Target, peptidase M15A from Synergistales: MDDNDIRIAPHFSLREFQCPCCLTVRLQPELLSRLEALRGRWGPLRITSGYRCPRHNSEVGGVPRSRHMKGAAADVVVSRNRQELFCAVAREEGFESILPYRDRGFVHLAV

Starting antibody Fv: VH: QVQLQQSGAELARPGASVKLSCKATGYTFTDYLIQWVKQRPGQGMEWIGAISPDSGNTRYTQKFKGKATLTADKSSSTAFMQLRSLASEDSAVYYCARVRYINDPPYFAYWGQGTTLTVSS VL: QAVVTQESALTTSPGETVTLTCRSSTGSEADLLFVNWVQEKPDHLFTGLIGGATNRAPGVPARFSGSLIGDKAALTITGAQTEDEAIYFCALDDHHIFVFGGGTKLTVL

Folding the sequences together gives this model.
């Protein structure tokens, strides 16, 4: 079985991180570990973008060295009025990069 | 312009296999997934699965694992779905579709015309 | 494993506003942002209307709009026209696996 429908942590399955255009996935253990910690404090997290292959990254306007292409970033759905609190919790959990996108309803998290 | 051209109607006996095709034109075939959907009268629509022509990776809804096999031929820009061990409940119209991105999650923008499969004794 | 539920049928009149709804049995409010709307007209003519719950596809008439209302995704047709008589499906993108609802047959009388 080559699909990503495999539970890899108490609250995450691998397919939540797969590239939507090629179904390939890369996921750094550190990203997963910090997402689990964040989930324990914040509540359920919906990943809107995990791994991006180079083609998908270009199509969605990602930068050439995007952490998404390394499996080291995830974009999480967070409503605009909750993003400030979410980012504060994420910072306490040790994410290296935390970029809120209020108008697009997500926060970019990277390790 | 994006076009998905599906193969013609099929008539098959129970227990047989059939291979349906979906030829893509108007875009780079390997850049996007091909999605497959089943529609029976009165039963609505069921997503069967998807294939990446670039990677060959596939995904299936559990119901269709073992029933459907998705493949793609890059040289002809054609996706295929094989259905095996045909039964009357496999009689349906089968569609291929491609999604398109608009800044956010994709939508089903491009559909093939459908292939009618009739399984009868 | 989500079950997507839609009204089976709705009736409206030309010029009226009608709202179709879509609910997931297991989805959070965040999951509703991954709802797609598709129109099926006679002769198996399918058109993608809405992606990402609210994003109208290019070329789709402005009378079609997508929104979130409480625990549901909604498709609103403002000023329905006779050609809007069709079956409307919602599809939930459950982490790159799609689940379709049963479809809503809209009659415009």
């Amino acid at each position: 079985m080559d699909d990503n429908d495999i539970r890899i942590a108490p609250h995450f399955s691998l397919r939540e991180f797969q590239c939507p255009c090629c179904l390939t996935v890369r996921l750094q253990p550190e990203l997963l570990s910090r997402l689990e910690a964040l989930r324990g404090r914040w509540g359920p997290l919906r990943i809107t973008s995990g791994y991006r292959c180079p083609r998908h990254n270009s199509e969605v306007g990602g930068v050439p060295r995007s952490r998404h292409m390394k499996g080291a970033a995830a974009d999480v759905v967070v409503s605009r009025n909750r993003q400030e609190l979410f980012c504060a919790v994420a910072r306490e959990e040790g994410f290296e990069s935390i970029l809120p996108y209020r108008d697009r309803g997500f926060v970019h998290l990277a390790v | 312009q994006v076009q998905l051209q599906q193969s013609g109607a099929e008539l098959a006996r129970p227990g047989a296999s059939v291979k349906l095709s979906c030829k893509a034109t108007g875009y780079t075939f390997t850049d996007y997934l091909i999605q497959w959907v089943k529609q029976r009268p009165g039963q609505g629509m069921e997503w069967i699965g998807a294939i990446s022509p670039d990677s060959g990776n596939t995904r299936y809804t559990q119901k269709f694992k073992g029933k459907a096999t998705l493949t793609a031929d890059k040289s002809s820009s054609t996706a295929f779905m094989q259905l095996r061990s045909l039964a009357s409940e496999d009689s349906a119209v089968y569609y291929c579709a491609r999604v398109r991105y608009i800044n956010d999650p994709p939508y089903f923008a491009y559909w093939g015309q459908g292939t009618t499969l009739t399984v009868s004794s | 494993q989500a079950v997507v539920t839609q009204e089976s049928a709705l009736t409206t009149s030309p010029g009226e506003t009608v709202t179709l709804t879509c609910r997931s049995s297991t989805g959070s409010e965040a999951d509703l942002l991954f709802v797609n709307w598709v129109q099926e007209k006679p002769d198996h003519l399918f058109t993608g209307l809405i992606g990402g719950a609210t994003n109208r596809a290019p070329g789709v008439p402005a009378r079609f709009s997508g929104s979130l209302i409480g625990d549901k995704a909604a498709l609103t047709i403002t000023g329905a026209q006779t050609e809007d008589e069709a079956i409307y499906f919602c599809a939930l993108d459950d982490h790159h696996i799609f689940v379709f609802g049963g479809g809503t047959k809209l009659t415009v009388l």

Binder residues are marked HC (heavy chain) or LC (light chain), numbered sequentially along each; unmarked residues belong to the target. At the start, the HC covered the target loop from Pro20 to Thr24 and reached helical residues Arg55 and Glu59, while the LC met Arg15, Glu16, Arg46, Thr48 and Val77. All structures and binding outcomes here were predicted by computer, and none was measured.

## Candidate 1: HC 33

With glycine in place of HC Leu33, in CDR-H1, the predicted interaction was severely undermined. Leucine had packed against Pro20, Cys21 and Leu23, whereas the mutant could not be placed confidently on the target. Removing the side chain entirely may have left a cavity or loosened the loop. The starting design remained the baseline.

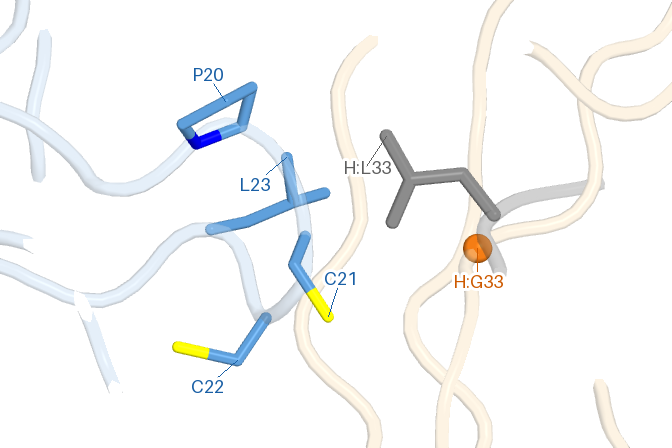
Glycine in place of HC Leu33 near Pro20, Cys21, Cys22 and Leu23, with the old side chain gray, the new residue orange and the target's residues blue. In every panel, a dashed line is a polar contact in that particular model; a bond that most other predictions lack is treated as absent in the text.

## Candidate 2: HC 55

Glutamine in place of HC Ser55, in CDR-H2, left predicted binding essentially unchanged. Serine's hydrogen bond to the Cys22 backbone disappeared, and the longer glutamine only grazed Cys22 and Thr24. That bond seemed dispensable, but the baseline stood.

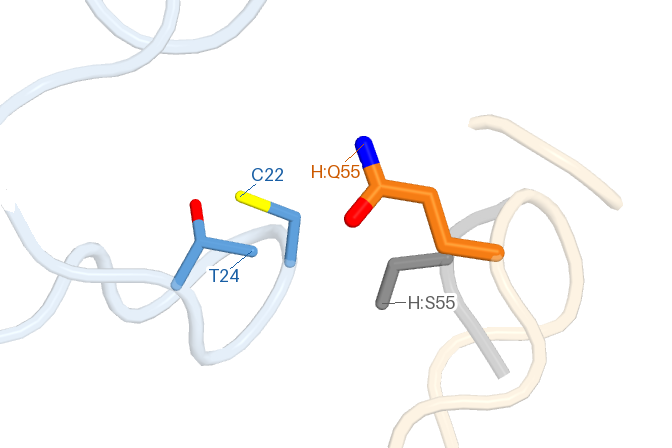
Glutamine in place of HC Ser55, beside Cys22 and Thr24.

## Candidate 3: HC 101 and LC 95

Phenylalanines in place of HC Tyr101 (CDR-H3) and LC His95 (CDR-L3) appeared to have little effect on modelled binding. HC Phe101 packed against Pro20, Cys21 and His56, where tyrosine had only brushed the first two. LC Phe95 kept histidine's packing on Arg15, Glu16 and Arg46 but could not hydrogen-bond to Arg46. Gain and loss may have cancelled, and neither mutation was kept.

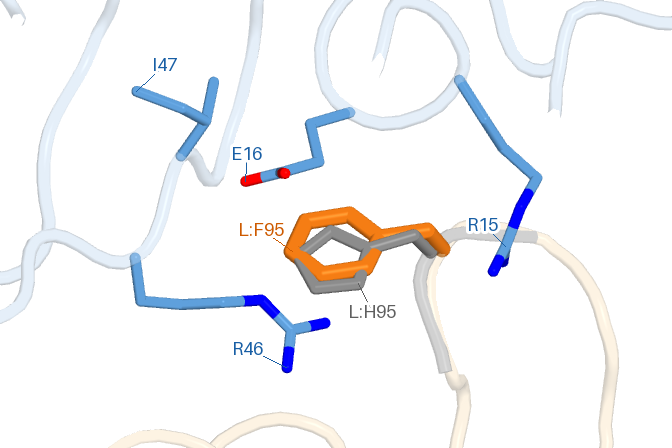
Phenylalanine in place of LC His95, among Arg15, Glu16, Arg46 and Ile47.

## Candidate 4: HC 33 and 104

With alanine in place of HC Leu33 and threonine in place of HC Asp104 (CDR-H3), the predicted interaction was reinforced. Alanine kept only the Leu23 contact, and HC Ser52 now packed there too. HC 104 had no stable target contact before or after.

Unlike glycine, alanine retains a methyl group and restrains the backbone, which may have been enough. The contacts did not explain the gain, and neither mutation could be credited alone. Both entered the baseline.

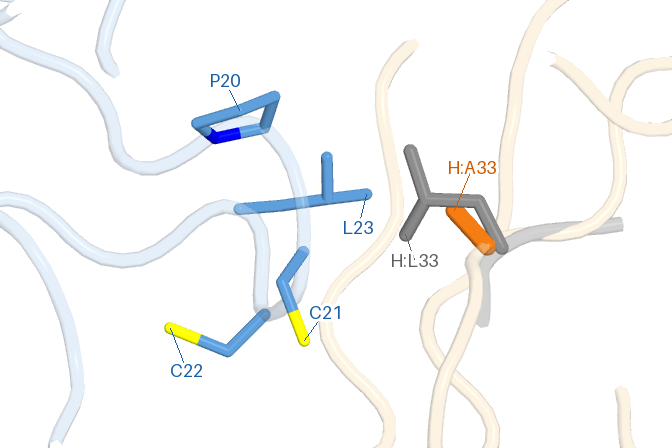
Alanine in place of HC Leu33, near Pro20, Cys21, Cys22 and Leu23.

## Candidate 5: LC 34

Leucine in place of LC Phe34, in CDR-L1, weakened predicted binding. It still packed on Arg46 and Val77 but lost Thr48. Elsewhere, LC Asp94 gained a salt bridge to Arg46, while HC Tyr32 lost its hydrogen bond to Glu59. The broader ring may have suited this particular baseline better, and it stayed.

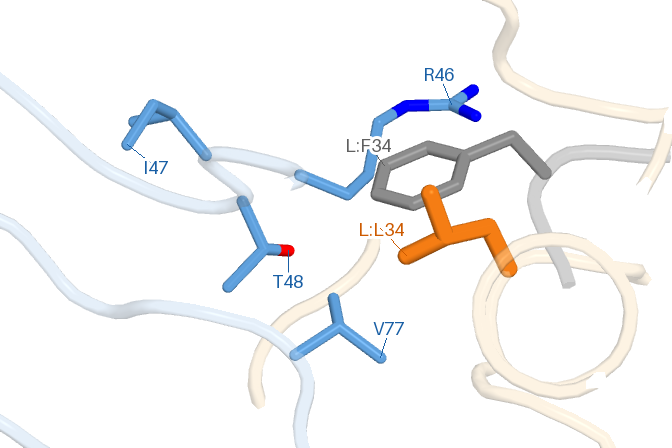
Leucine in place of LC Phe34, facing Arg46, Ile47, Thr48 and Val77.

## Candidate 6: HC 103 and LC 95

Tyrosine in place of HC Asn103 (CDR-H3), together with glycine in place of LC His95, appeared to impair modelled binding greatly. Asparagine had only skimmed Arg104, but histidine had packed on Arg15, Glu16 and Arg46, with a backbone hydrogen bond to Arg15. No reliable bound arrangement emerged for the mutant. Losing histidine's packing was a plausible cause, though tyrosine could not be excluded. Both mutations were dropped.

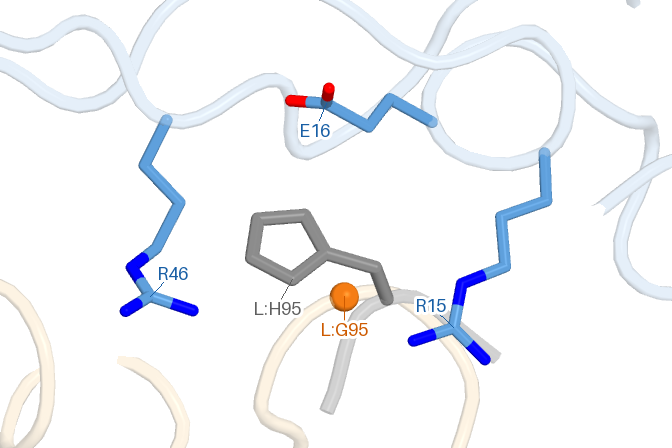
Glycine in place of LC His95, near Arg15, Glu16 and Arg46.

## Candidate 7: HC 31

With isoleucine in place of HC Asp31, in CDR-H1, the predicted interaction was undermined. Aspartate had packed on Arg55 and formed a salt bridge with it; isoleucine lay against Glu59 instead. Trading a charge pair for a hydrocarbon beside an acid probably accounted for the decline, although LC Ala30 also lost its packing. Aspartate was retained.

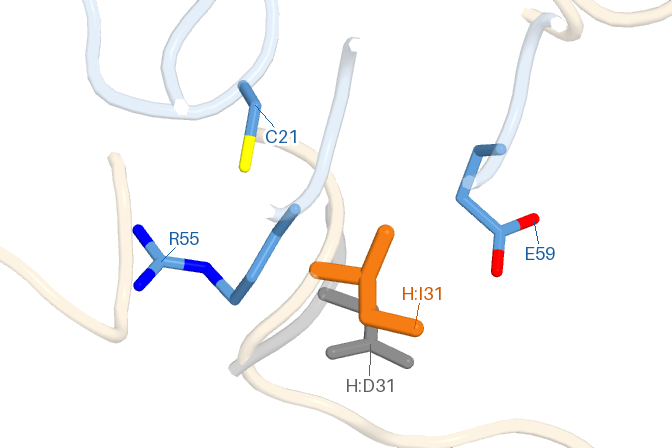
Isoleucine in place of HC Asp31, with Cys21, Arg55 and Glu59.

## Candidate 8: LC 97

Asparagine in place of LC Ile97, in CDR-L3, weakened predicted binding. Isoleucine had packed on Arg15, whose long side chain offers a nonpolar surface, while asparagine made no lasting contact. HC Asn57 also lost hydrogen bonds to Cys22 and Thr24, and HC Arg59 approached the like-charged Arg15, so the cost may have come from a wider shift. The baseline held.

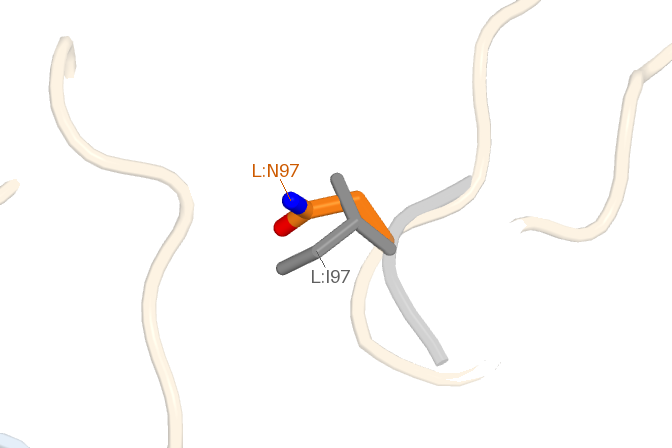
Asparagine in place of LC Ile97, with the old binder overlaid on the new pose and no target residue near enough to draw.

## Candidate 9: HC 105

Phenylalanine in place of HC Pro105, in CDR-H3, appeared to improve modelled binding. Proline had made no steady contact, and the new ring only brushed Thr48 and Arg104. However, HC Arg100 gained packing and a salt bridge with Glu59, as HC Tyr32 lost its hydrogen bond there. Replacing the rigid proline may have let the loop settle differently. This became the baseline.

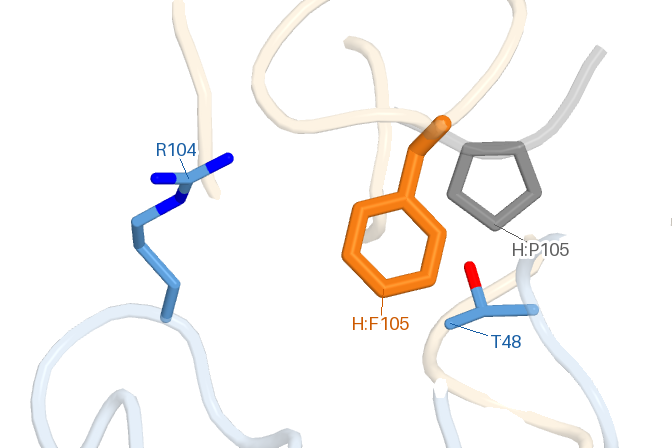
Phenylalanine in place of HC Pro105, near Thr48 and Arg104.

## Candidate 10: HC 32

With histidine in place of HC Tyr32, in CDR-H1, the predicted interaction was largely undisturbed. Both rings made only glancing contact with Cys21 and Glu59, so there was probably little to lose. The mutation was not adopted.

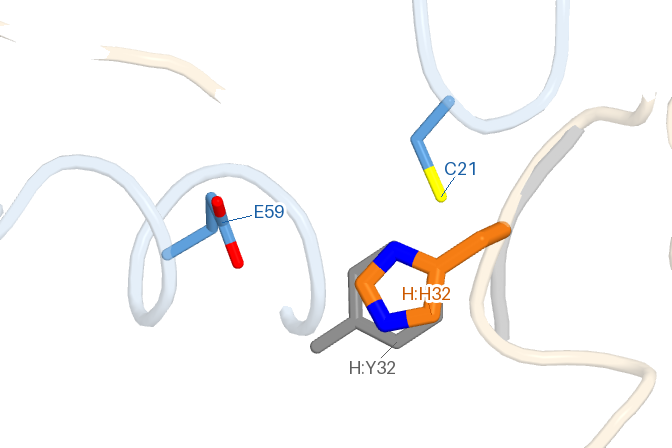
Histidine in place of HC Tyr32, beside Cys21 and Glu59.

## Candidate 11: HC 50 and 101

Lysine in place of HC Ala50 (CDR-H2) and glutamine in place of HC Tyr101 sharply weakened predicted binding. Lysine packed on Leu23, which alanine had scarcely reached, and HC Ser52 lost its contact there. Glutamine preserved tyrosine's packing on His56, Glu59 and Val60 and its backbone hydrogen bond to Glu59, but lost Pro20.

A charge crowded against Leu23 or the missing ring over Pro20 could each have been responsible. Neither mutation went forward.

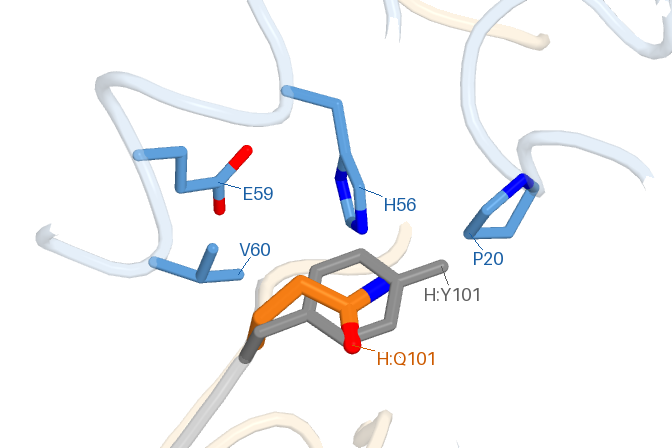
Glutamine in place of HC Tyr101, with Pro20, His56, Glu59 and Val60.

## Candidate 12: HC 103

Phenylalanine in place of HC Asn103 appeared to improve modelled binding. Asparagine had lain at the fringe of Arg104 and Phe106; the ring packed on Arg104, and neighbouring HC Thr104 now rested on Thr48 and Ser49. An aromatic face suits arginine's flat, charged end, which may explain the gain. It also cast more suspicion on the glycine in candidate 6, though tyrosine was never tried alone. The mutation joined the baseline.

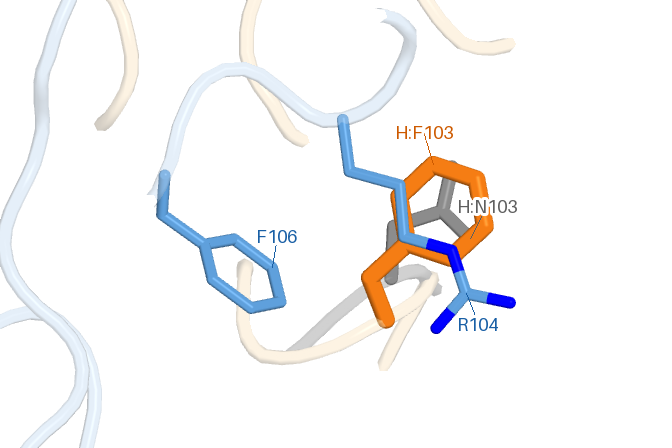
Phenylalanine in place of HC Asn103, near Arg104 and Phe106.

## Candidate 13: LC 34

With leucine in place of LC Phe34 on this newer baseline, the predicted interaction was essentially undisturbed. Leucine again kept Arg46 and Val77 and lost Thr48, so that loss alone could not explain candidate 5. New packing by HC Phe105 on Arg104 and LC Ile97 on Arg15 may have compensated. Phenylalanine stayed.

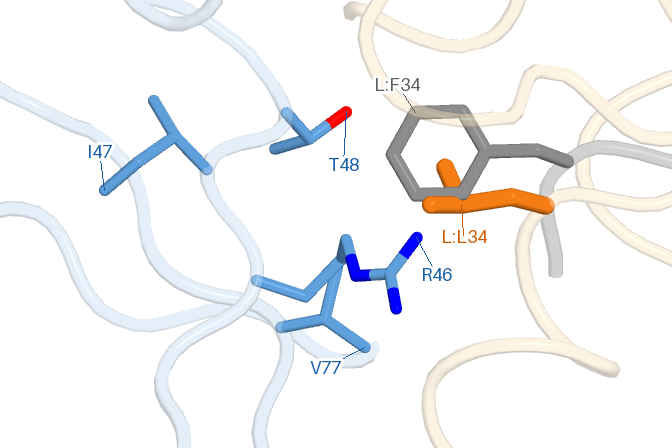
Leucine in place of LC Phe34, with Arg46, Ile47, Thr48 and Val77.

## Candidate 14: HC 54 and LC 30

Glutamates in place of HC Asp54 (CDR-H2) and LC Ala30 (CDR-L1) left predicted binding about the same. HC Glu54 still packed on Arg55 but lost the salt bridge, while LC Glu30 kept the Val77 contact and gained a bridge to Arg82. These changes may have offset each other, and neither mutation was kept.

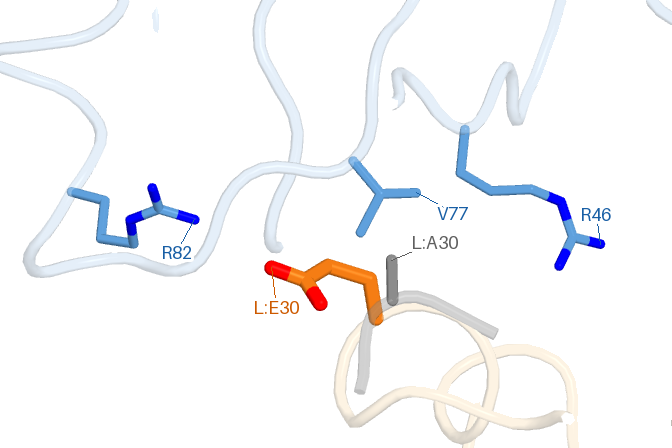
Glutamate in place of LC Ala30, with Arg46, Val77 and Arg82.

## Candidate 15: HC 32

Histidine in place of HC Tyr32 again appeared to have little effect on modelled binding. Tyrosine had by now packed on Glu59, whereas histidine only grazed it and Cys21. HC Arg100's packing and HC Tyr101's backbone bond at Glu59 were also lost, suggesting some tolerance in how this residue was held. The baseline was unchanged.

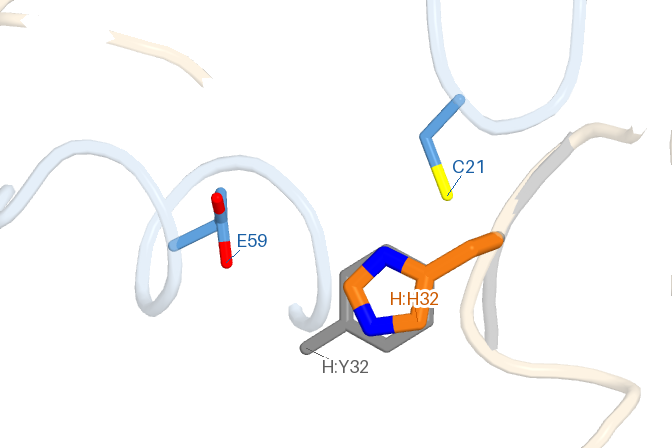
Histidine in place of HC Tyr32, near Cys21 and Glu59.

## What the predictions favored

The best design was candidate 12, with a confidently modelled interface and much stronger predicted binding than the start. It carried HC Ala33, Phe103, Thr104 and Phe105 on an unchanged LC.

Final sequences: VH: QVQLQQSGAELARPGASVKLSCKATGYTFTDYAIQWVKQRPGQGMEWIGAISPDSGNTRYTQKFKGKATLTADKSSSTAFMQLRSLASEDSAVYYCARVRYIFTFPYFAYWGQGTTLTVSS VL: QAVVTQESALTTSPGETVTLTCRSSTGSEADLLFVNWVQEKPDHLFTGLIGGATNRAPGVPARFSGSLIGDKAALTITGAQTEDEAIYFCALDDHHIFVFGGGTKLTVL

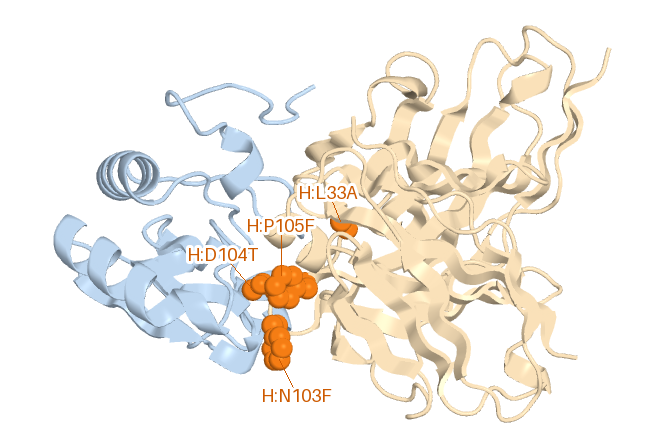
The whole final complex, with the target pale blue, the binder pale orange and side chains that differ from the start as orange spheres.

The predictions favored aromatic side chains in CDR-H3: phenylalanine at HC 103 against Arg104, and at HC 105, which finally packed on Phe106. HC Tyr101 covered Pro20, His56, Glu59 and Val60. Charge pairs linked HC Asp31 and Asp54 to Arg55, HC Arg100 to Glu59, and LC Asp31 to Arg46, while HC Asn57 hydrogen-bonded along Cys22 to Thr24.

Alanine sufficed at HC 33, and histidine or phenylalanine at LC 95. Isoleucine was preferred to asparagine at LC 97, and phenylalanine was the safer choice at LC 34. HC 32 and 55 tolerated the replacements tried.

The predictions argued against glycine at HC 33 and against giving up the acid at HC 31. Glycine at LC 95, lysine at HC 50 and glutamine at HC 101 also looked risky, although each was tested only alongside another mutation.